The target is a response regulator receiver domain-containing protein from Roseobacteraceae, and the sequence shown may be only one domain of it. Receiver domains typically take part in bacterial signalling by accepting a phosphate group on an aspartate.

Target sequence: MTEPNVVIVEDEALLALDLEDICRECGCRVLGTATSAAEARRKFADLDPMVLITDMELADGSDGVEVTETLRRSHPGIGVIFLAATTSSEKLRRIAGSGPDRLLRKPLRVSDLRDALAALTR

The binder is a 92-residue minibinder built from four helices.

Starting binder sequence: KKELFEELAELIEAVLDYLQENGEKDKEEIKEFLAMISEYVDEFDDEVDTEEFREAVEEVDEYEEEEVDEEIYDELIDALENLYLKVFAKLA

In silico complex, binder last:
């Protein structure tokens, strides 16, 4: 029995640690974290993630859509959870266009992430 | 069928913009918006998972005050956004 593999893209260090802890409590294996689309491309290229958790807005100006598009090239079936603050309709359309499985709003509720992970890993 | 999903996607966008720009928590006004969305949802019940949306509608309907509280409002926004994702996926 293989633990579901998760990768995390989040530029806030404390939130990234919280996400790792929640994933492990849910029985997932965190393969790595990144803070940008470029870093995700480099770090995750040779990994086999089942789930991507990505923030929509990242410090270098890249966004979760770019991360998702990058990972979908090598992992077309990867499950995707977006984290976002207040969403405009323009931002929501951009997120939706990338085909994510779930959008969670910040501040994150642990139960929402747990439920999303359970749905994607079962 | 695509035209139905396009209309619903646009309706959800408009409702989300309205609710969030105004901070609208008046229960009866919210119920009117949800009724409009529900008419579309009822026509494609088997094509999209609508359970979360229907649960959010029920919570609003059962709330006894004239204004929904912050928790119900936040859950409604979450439900609408995720319904939008599912509907948008049908347009691809």
């Amino acid at each position: 029995m293989t633990e579901p593999n998760v990768v995390i893209v989040e530029d806030e260090a404390l939130l990234a640690l919280d996400l790792e802890d929640i994933c492990r409590e849910c029985g997932c294996r965190v393969l790595g974290t990144a803070t940008s689309a470029a870093e995700a491309r480099r770090k995750f290229a040779d990994l086999d993630p089942m789930v991507l958790i990505t923030d929509m807005e990242l410090a270098d100006g890249s966004d979760g859509v770019e991360v998702t598009e990058t990972l979908r090239r090598s992992h077309p079936g990867i499950g995707v959870i977006f984290l976002a603050a207040t969403t405009s309709s323009e931002k929501l359309r951009r997120i939706a266009g990338s085909g994510p499985d779930r959008l969670l709003r910040k501040p994150l509720r642990v139960s929402d992430l747990r439920d999303a992970l359970a749905a994607l890993t079962r | 069928k695509k035209e139905l999903f396009e209309e619903l996607a646009e309706l959800i966008e408009a409702v989300l913009d309205y609710l969030q720009e105004n901070g609208e928590k008046d229960k009866e006004e919210i119920k009117e918006f949800l009724a409009m969305i529900s008419e579309y949802v009822d026509e494609f019940d088997d094509e999209v998972d609508t359970e979360e949306f229907r649960e959010a509608v029920e919570e609003v309907d059962e709330y006894e005050e004239e204004e929904v509280d912050e928790e119900i409002y936040d859950e409604l926004i979450d439900a609408l956004e995720n319904l939008y994702l599912k509907v948008f996926a049908k347009l691809a």

The site combines a helix carrying Ser89, Leu92, Arg93, Ala96 and Gly97, strand residues Arg102, Leu103 and Arg105, and nearby loop residues including Thr87, Pro100, Asp101 and Arg109. It therefore offers a greasy patch ringed by positive charge, with Asp101 and Asp112 as negative exceptions. In the starting design, binder helix 1 brings Glu13 and Asp17 to the target helix, helix 3 brings Glu52 to Arg102, and helix 4 supplies most of the rest: Ile77, Asp78, Glu81, Asn82, Tyr84, Leu85 and Phe88.

No one has measured binding here: the structures and the effects described are all the output of a structure prediction model. Each trial is compared with the running best, which at first is the starting design.

## Trial 1: L16F/I77T/L85F

Problem. L16F/I77T/L85F, one mutation in binder helix 1 and two in helix 4: good idea or bad idea for binding?

Solution. Bad idea; predicted binding drops by a large margin, and the running best stays. Phe16 gains contact with target Thr87, Ser88 and Leu92, where Leu16 only grazes Leu92. Thr77 still rests against Arg105. Phe85 keeps Ala96, Pro100 and Leu103 and adds Leu92 and Ile95, but loses Arg102. Elsewhere, Glu52 loses its salt bridge with Arg102. A plausible reason is that the bulkier ring at 85 disturbs its surroundings, though the three mutations cannot be separated.

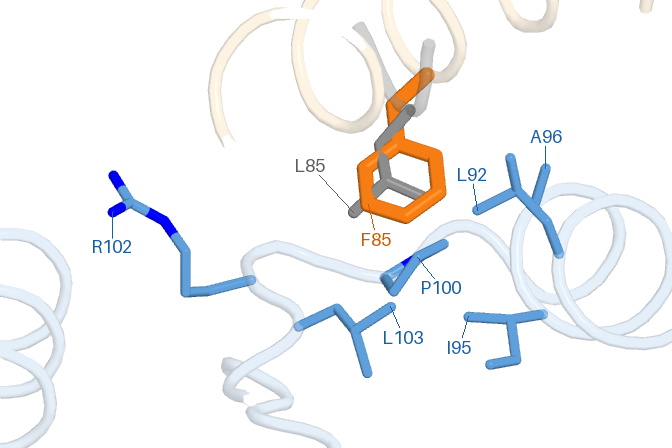
Close-up of L85F near target residues Leu92, Ala96, Pro100, Arg102 and Leu103, with the old side chain gray, the new one orange and the target's residues blue. Throughout, dashed lines are the polar contacts of just the one model drawn; the discussion ignores those that don't recur across predictions.

## Trial 2: E13W/L16F/Y84S

Problem. With E13W/L16F/Y84S, is binding to the target tightened or loosened?

Solution. Loosened, by the look of it, and the predicted loss is large; the running best stays. Glu13 forms a salt bridge with target Arg93 and touches Ser89, while Tyr84 covers Leu92, Arg93 and Ala96. For the variant, the model settles on no trustworthy placement, so its new contacts cannot be read. The likely cost is losing a negative charge beside Arg93 and a broad aromatic ring over the target helix, but the blame cannot be divided.

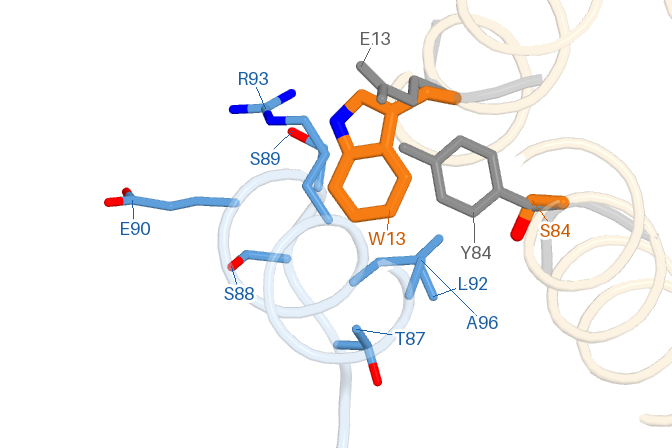
Close-up of E13W and Y84S, with the variant laid onto the earlier design's pose, near target residues Ser89, Leu92, Arg93 and Ala96.

## Trial 3: L16V/E52D/E75P

Problem. If you tried L16V/E52D/E75P in the binder, what outcome for binding would you anticipate?

Solution. Essentially no change is predicted, and the running best stays. Val16 swaps a faint touch on target Leu92 for one on Thr87. Pro75 gives up a slight contact with Arg109. Asp52 keeps the negative charge but no longer reaches Arg102 steadily, probably because its side chain is shorter. That salt bridge therefore looks dispensable here, unless another of the changes compensates for it.

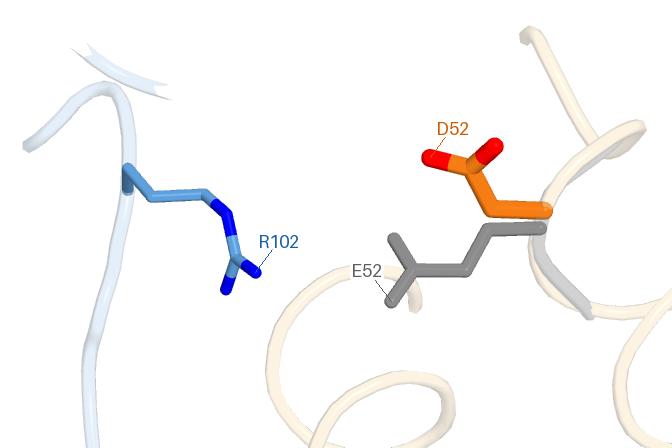
Close-up of E52D near target residue Arg102.

## Trial 4: E81M/N82D/L85V

Problem. Compare the E81M/N82D/L85V variant, changed at three neighbouring positions of helix 4, with the running best: which binds the target more tightly?

Solution. The reference does, by a large predicted margin, so it stays. Met81 touches target Leu103 and Arg105 but loses Leu92 and the salt bridge Glu81 makes with Arg105. Asp82 loses both the contact with Arg102 and the hydrogen bond to the backbone of Leu103. Val85 keeps only Pro100 of Leu85's four partners. The smaller Val probably leaves part of the greasy patch uncovered, but the trial does not isolate it.

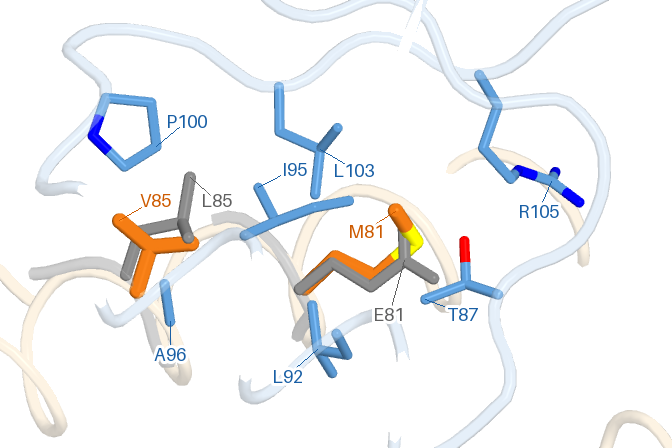
Close-up of L85V and E81M near target residues Leu92, Ala96, Pro100, Leu103 and Arg105.

## Trial 5: L16F/E81L/F88V

Problem. L16F/E81L/F88V: good idea or bad idea for binding?

Solution. Neither, really. Predicted binding holds steady, and the running best stays. Phe16 reaches target Thr87 and Leu92. Leu81 gives up the salt bridge with Arg105 yet lies against Leu92, Leu103 and Arg105, while binder Asp78 picks up a salt bridge with that arginine. Val88 keeps Ala96 but loses Gly97, as expected of a smaller side chain. Gains and losses may cancel.

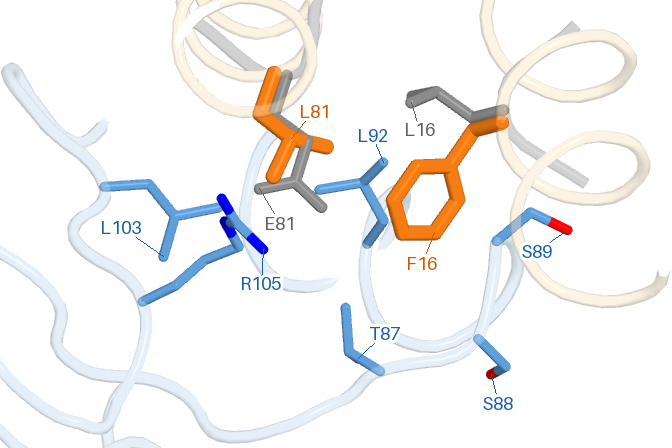
Close-up of E81L and L16F near target residues Thr87, Leu92, Leu103 and Arg105.

## Trial 6: E24V/N82Q/F88H

Problem. With E24V/N82Q/F88H, is binding to the target tightened or loosened?

Solution. Loosened, by the look of it: the model predicts a plain decline, and the running best stays. Position 24, in a loop, has no steady target contact before or after. Gln82 keeps both of Asn82's interactions, with Arg102 and with the backbone of Leu103. His88 holds on to Ala96 but loses Gly97, and Leu85 loses Leu103. The more polar ring at 88 is the likeliest source of trouble, though this trial does not prove it.

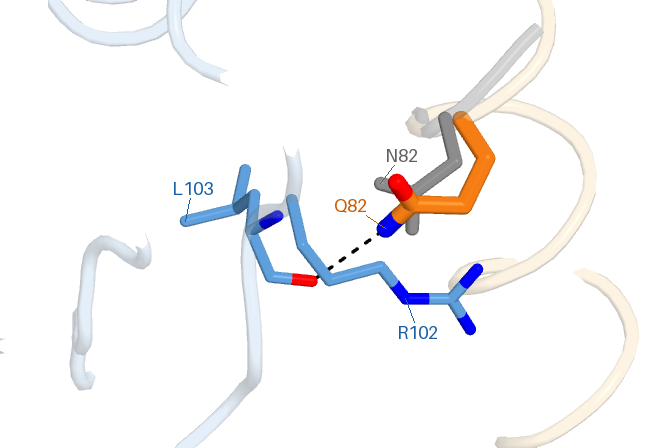
Close-up of N82Q near target residues Arg102 and Leu103.

## Trial 7: D69S

Problem. If you tried D69S, a loop mutation, in the binder, what outcome for binding would you anticipate?

Solution. Essentially no change is predicted, and the running best stays. Neither Asp69 nor Ser69 has a steady contact with the target, so removing this charge probably matters little to the interface.

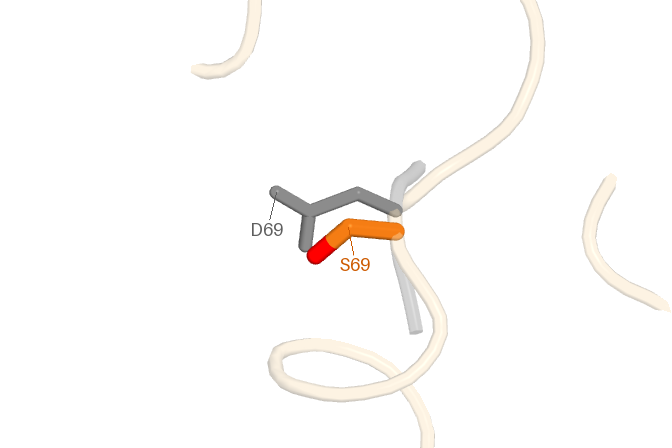
Close-up of D69S, with no target residue close enough to be drawn.

## Trial 8: A14E

Problem. Compare the A14E variant with the running best: which binds the target more tightly?

Solution. Neither; they look equivalent in the prediction, and the running best stays. Position 14 is in helix 1, beside the important-looking Glu13, but neither Ala14 nor Glu14 steadily contacts the target. The added negative charge finds no arginine to pair with, which may be why it brings no benefit.

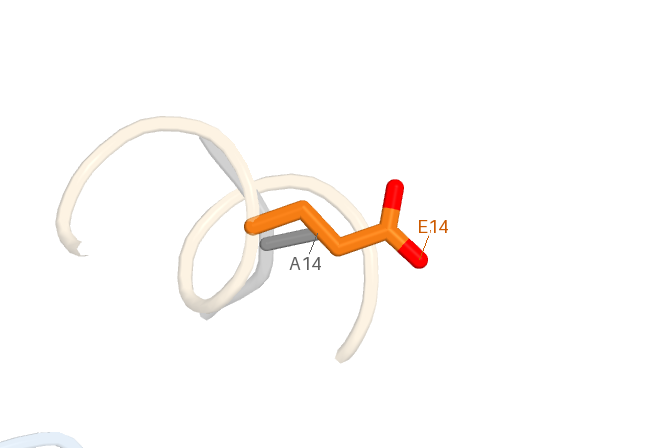
Close-up of A14E, with no target residue close enough to be drawn.

## Trial 9: F88M

Problem. F88M, near the end of helix 4: good idea or bad idea for binding?

Solution. Neither, really. Predicted binding holds steady, and the running best stays. Phe88 covers target Ala96 and Gly97; Met88 keeps Ala96 only. Met is still large and apolar, which probably suits this greasy spot well enough to offset the lost contact.

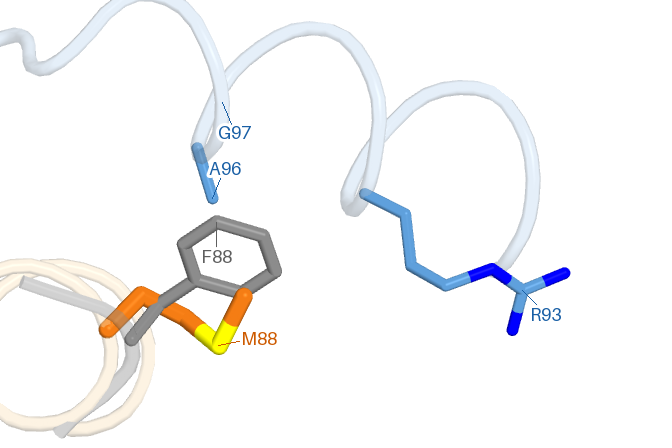
Close-up of F88M near target residues Arg93, Ala96 and Gly97.

## Trial 10: E81I

Problem. With E81I, is binding to the target tightened or loosened?

Solution. Tightened, by the look of it: the model predicts a plain improvement, and this variant becomes the running best. Ile81 loses Glu81's salt bridge with target Arg105 but lies against that residue as well as Thr87, Leu92 and Leu103. Asp78 now forms a salt bridge with Arg105, the backbone of Asp74 hydrogen-bonds to it, and Gln20 hydrogen-bonds to Thr87. As a single mutation, E81I earns the credit; an apolar side chain probably suits the leucines better, while Asp78 still answers the arginine's charge.

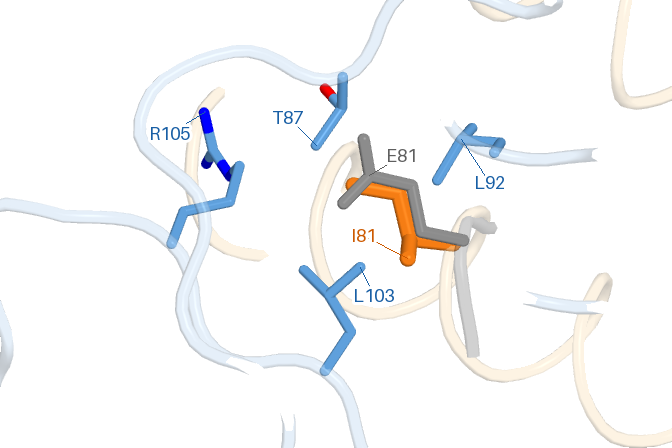
Close-up of E81I near target residues Thr87, Leu92, Leu103 and Arg105.

## Trial 11: E52L/D78N/L85I

Problem. If you tried E52L/D78N/L85I in the new running best, what outcome for binding would you anticipate?

Solution. A decline, and a plain one, is predicted; the running best, with Ile81, stays. Leu52 only grazes target Arg102, which Glu52 holds by a salt bridge. Asn78 touches Arg105 but loses Asp78's salt bridges with Arg105 and Arg109. It also removes a like charge near Asp112, with no visible net benefit. Ile85 keeps Pro100 and Leu103 but loses Ala96 and Arg102. Losing two negative charges facing arginines is a likely cost, inseparable from the change at 85.

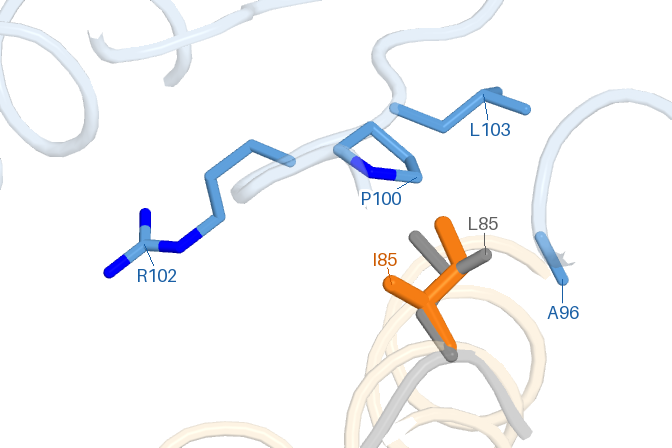
Close-up of L85I near target residues Ala96, Pro100, Arg102 and Leu103.

## Trial 12: I37V/I72L/D74S

Problem. Compare the I37V/I72L/D74S variant with the running best: which binds the target more tightly?

Solution. Neither; they look equivalent in the prediction, and the running best stays. Positions 37 and 72 have no steady target contact before or after. At 74, the backbone hydrogen bond to target Arg105 persists, and Ser74 replaces Asp74's salt bridge with a hydrogen bond to the same residue. A polar, uncharged side chain can still pair with arginine, which may be why little is lost.

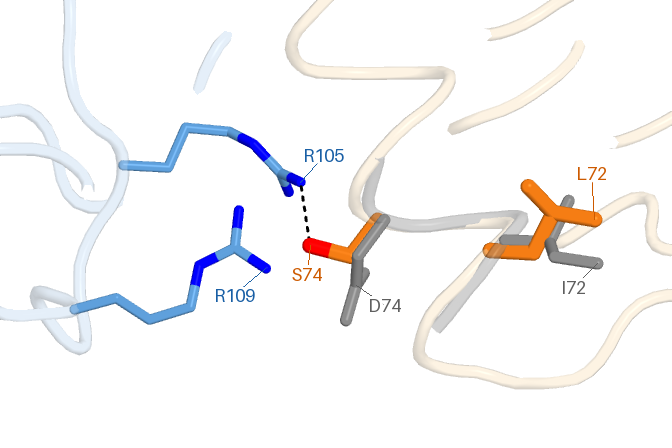
Close-up of D74S and I72L near target residues Arg105 and Arg109.

## Trial 13: N82Q

Problem. N82Q, now on its own: good idea or bad idea for binding?

Solution. Neither, really. Predicted binding holds steady, and the running best stays. Gln82, like Asn82, rests against target Arg102 and hydrogen-bonds to the backbone of Leu103. The two side chains share the same amide group, so similar behavior is unsurprising.

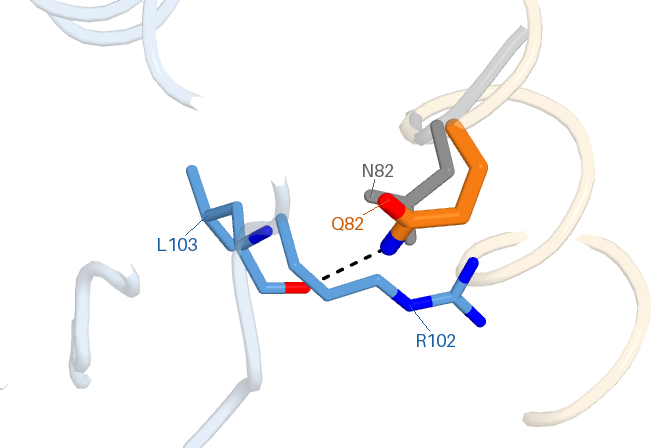
Close-up of N82Q near target residues Arg102 and Leu103.

## Trial 14: D74S/N82Q/A92Q

Problem. With D74S/N82Q/A92Q, is binding to the target tightened or loosened?

Solution. Tightened, by the look of it: a plain improvement is predicted, and all three mutations join Ile81 in the running best. Ser74 keeps its hydrogen bonds to target Arg105, and Gln82 keeps both of Asn82's interactions. Gln92, at the binder's far end, adds only a slight touch on Gly97. N82Q alone changes little in trial 13, and D74S sits in a neutral combination in trial 12. The contacts do not really explain the gain, so it belongs to the set.

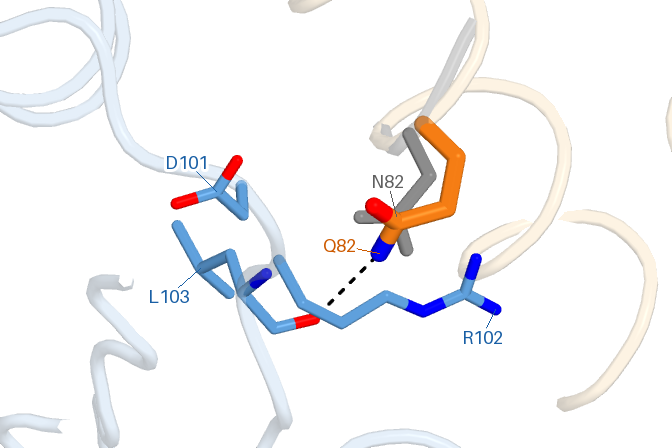
Close-up of N82Q near target residues Asp101, Arg102 and Leu103.

## Trial 15: E13Q/Y84L/F88E

Problem. If you tried E13Q/Y84L/F88E in the binder, what outcome for binding would you anticipate?

Solution. A decline, and a large one, is predicted; the running best stays. Gln13 still touches target Arg93 and hydrogen-bonds to Ser89, but the salt bridge with Arg93 is gone. Leu84 keeps Leu92 and loses Ala96. Glu88 keeps Ala96 and loses Gly97. Putting a charge on the greasy patch at 88 is probably unfavorable, but all three changes may contribute.

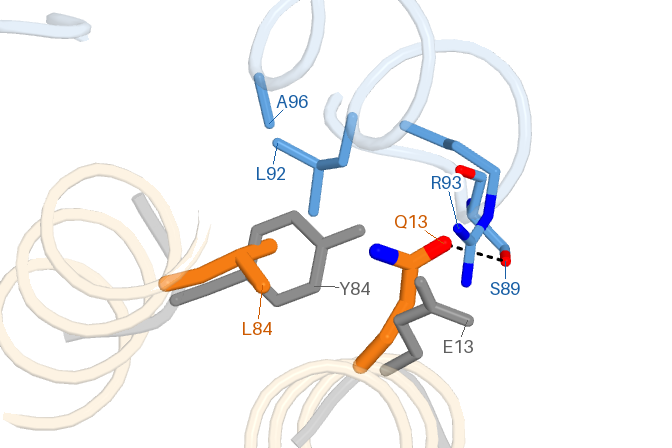
Close-up of E13Q and Y84L near target residues Ser89, Leu92, Arg93 and Ala96.

## Trial 16: A89K

Problem. Compare the A89K variant with the running best: which binds the target more tightly?

Solution. Neither; they look equivalent in the prediction, and the running best stays. Ala89 has no steady target contact, whereas Lys89 forms a salt bridge with target Asp101. The charges match, yet the new contact brings no predicted gain, perhaps because a surface salt bridge pays back little more than it costs in lost contact with water.

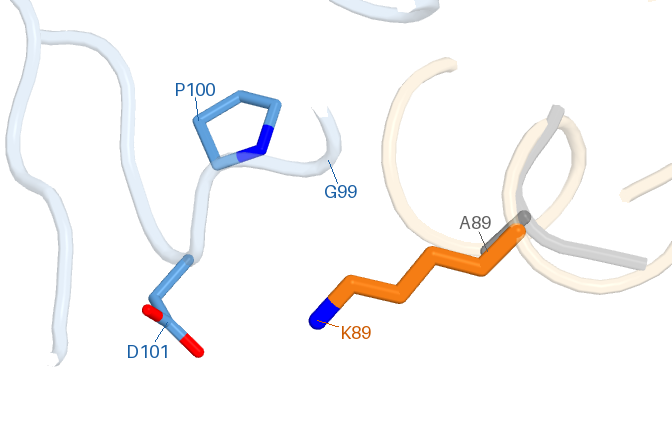
Close-up of A89K near target residues Gly99, Pro100 and Asp101.

## Trial 17: Y84E

Problem. Y84E, a single mutation in the middle of helix 4: good idea or bad idea for binding?

Solution. Bad idea; predicted binding drops plainly, and the running best stays. Tyr84 covers target Leu92 and Ala96, while Glu84 keeps only Leu92. Phe88 gains contact with Arg93, but that does not make up the difference. The likely reason is that a charged side chain is a poor match for apolar Leu92 and Ala96.

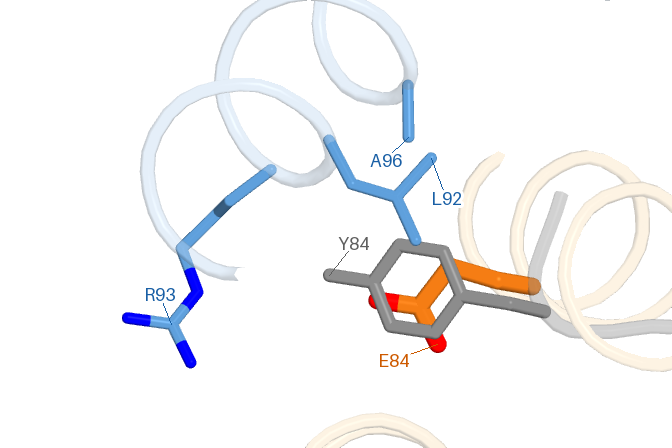
Close-up of Y84E near target residues Leu92, Arg93 and Ala96.

## The best design

The overall best is the variant from trial 14, which carries E81I/D74S/N82Q/A92Q relative to the start. It is predicted to bind far better than the starting design, and the model is confident in its interface.

Final binder sequence: KKELFEELAELIEAVLDYLQENGEKDKEEIKEFLAMISEYVDEFDDEVDTEEFREAVEEVDEYEEEEVDEEIYSELIDALIQLYLKVFAKLQ

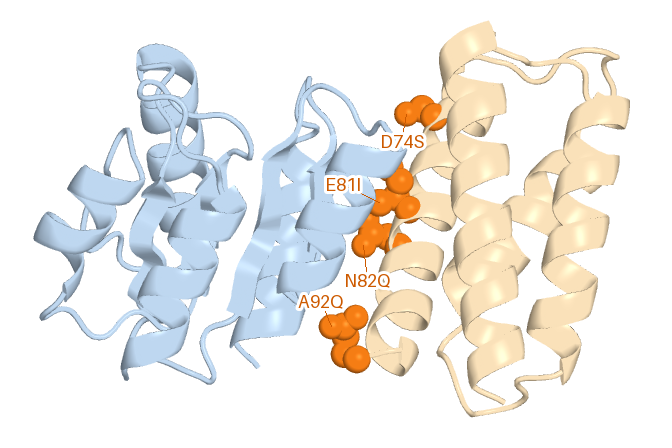
The whole final complex, with the target pale blue, the binder pale orange and the side chains that differ from the start as orange spheres.

## What this target wants from a binder

The predictions favor a helix 4 that lays apolar side chains on the greasy patch and polar or negative ones beside the arginines. Position 81 gives the clearest lesson: Ile, facing target Leu92, Leu103 and Arg105, beats Glu when changed alone. Leu and Met there appear only in combinations, one neutral and one much worse, so not every apolar residue can be assumed equal.

Position 84 favors Tyr over Leu92 and Ala96. Glu alone is worse, and Ser and Leu both sit in much weaker combinations. Position 88, over Ala96 and Gly97, wants an apolar side chain: Phe and Met look equivalent, while His and Glu appear only in weaker combinations. At 85, Leu is the safest choice, since Phe, Val and Ile all occur in losing combinations, though none is tested alone.

Around the edge, position 82 accepts Asn or Gln, either of which reaches Arg102 and the backbone of Leu103; Asp is doubtful. Position 74 can be Asp or Ser beside Arg105. Negative charge at 13, facing Arg93, and at 78, facing Arg105, is worth keeping, although its loss is never tested in isolation. Glu52's salt bridge with Arg102 seems less critical, since Asp loses it in a neutral combination.

What to avoid, on these predictions, is a charge over Leu92 and Ala96, or several simultaneous changes to the core of helix 4. Mutations away from the target, as at 14 and 69, change little, and even a new salt bridge, as from Lys89 to Asp101, need not help.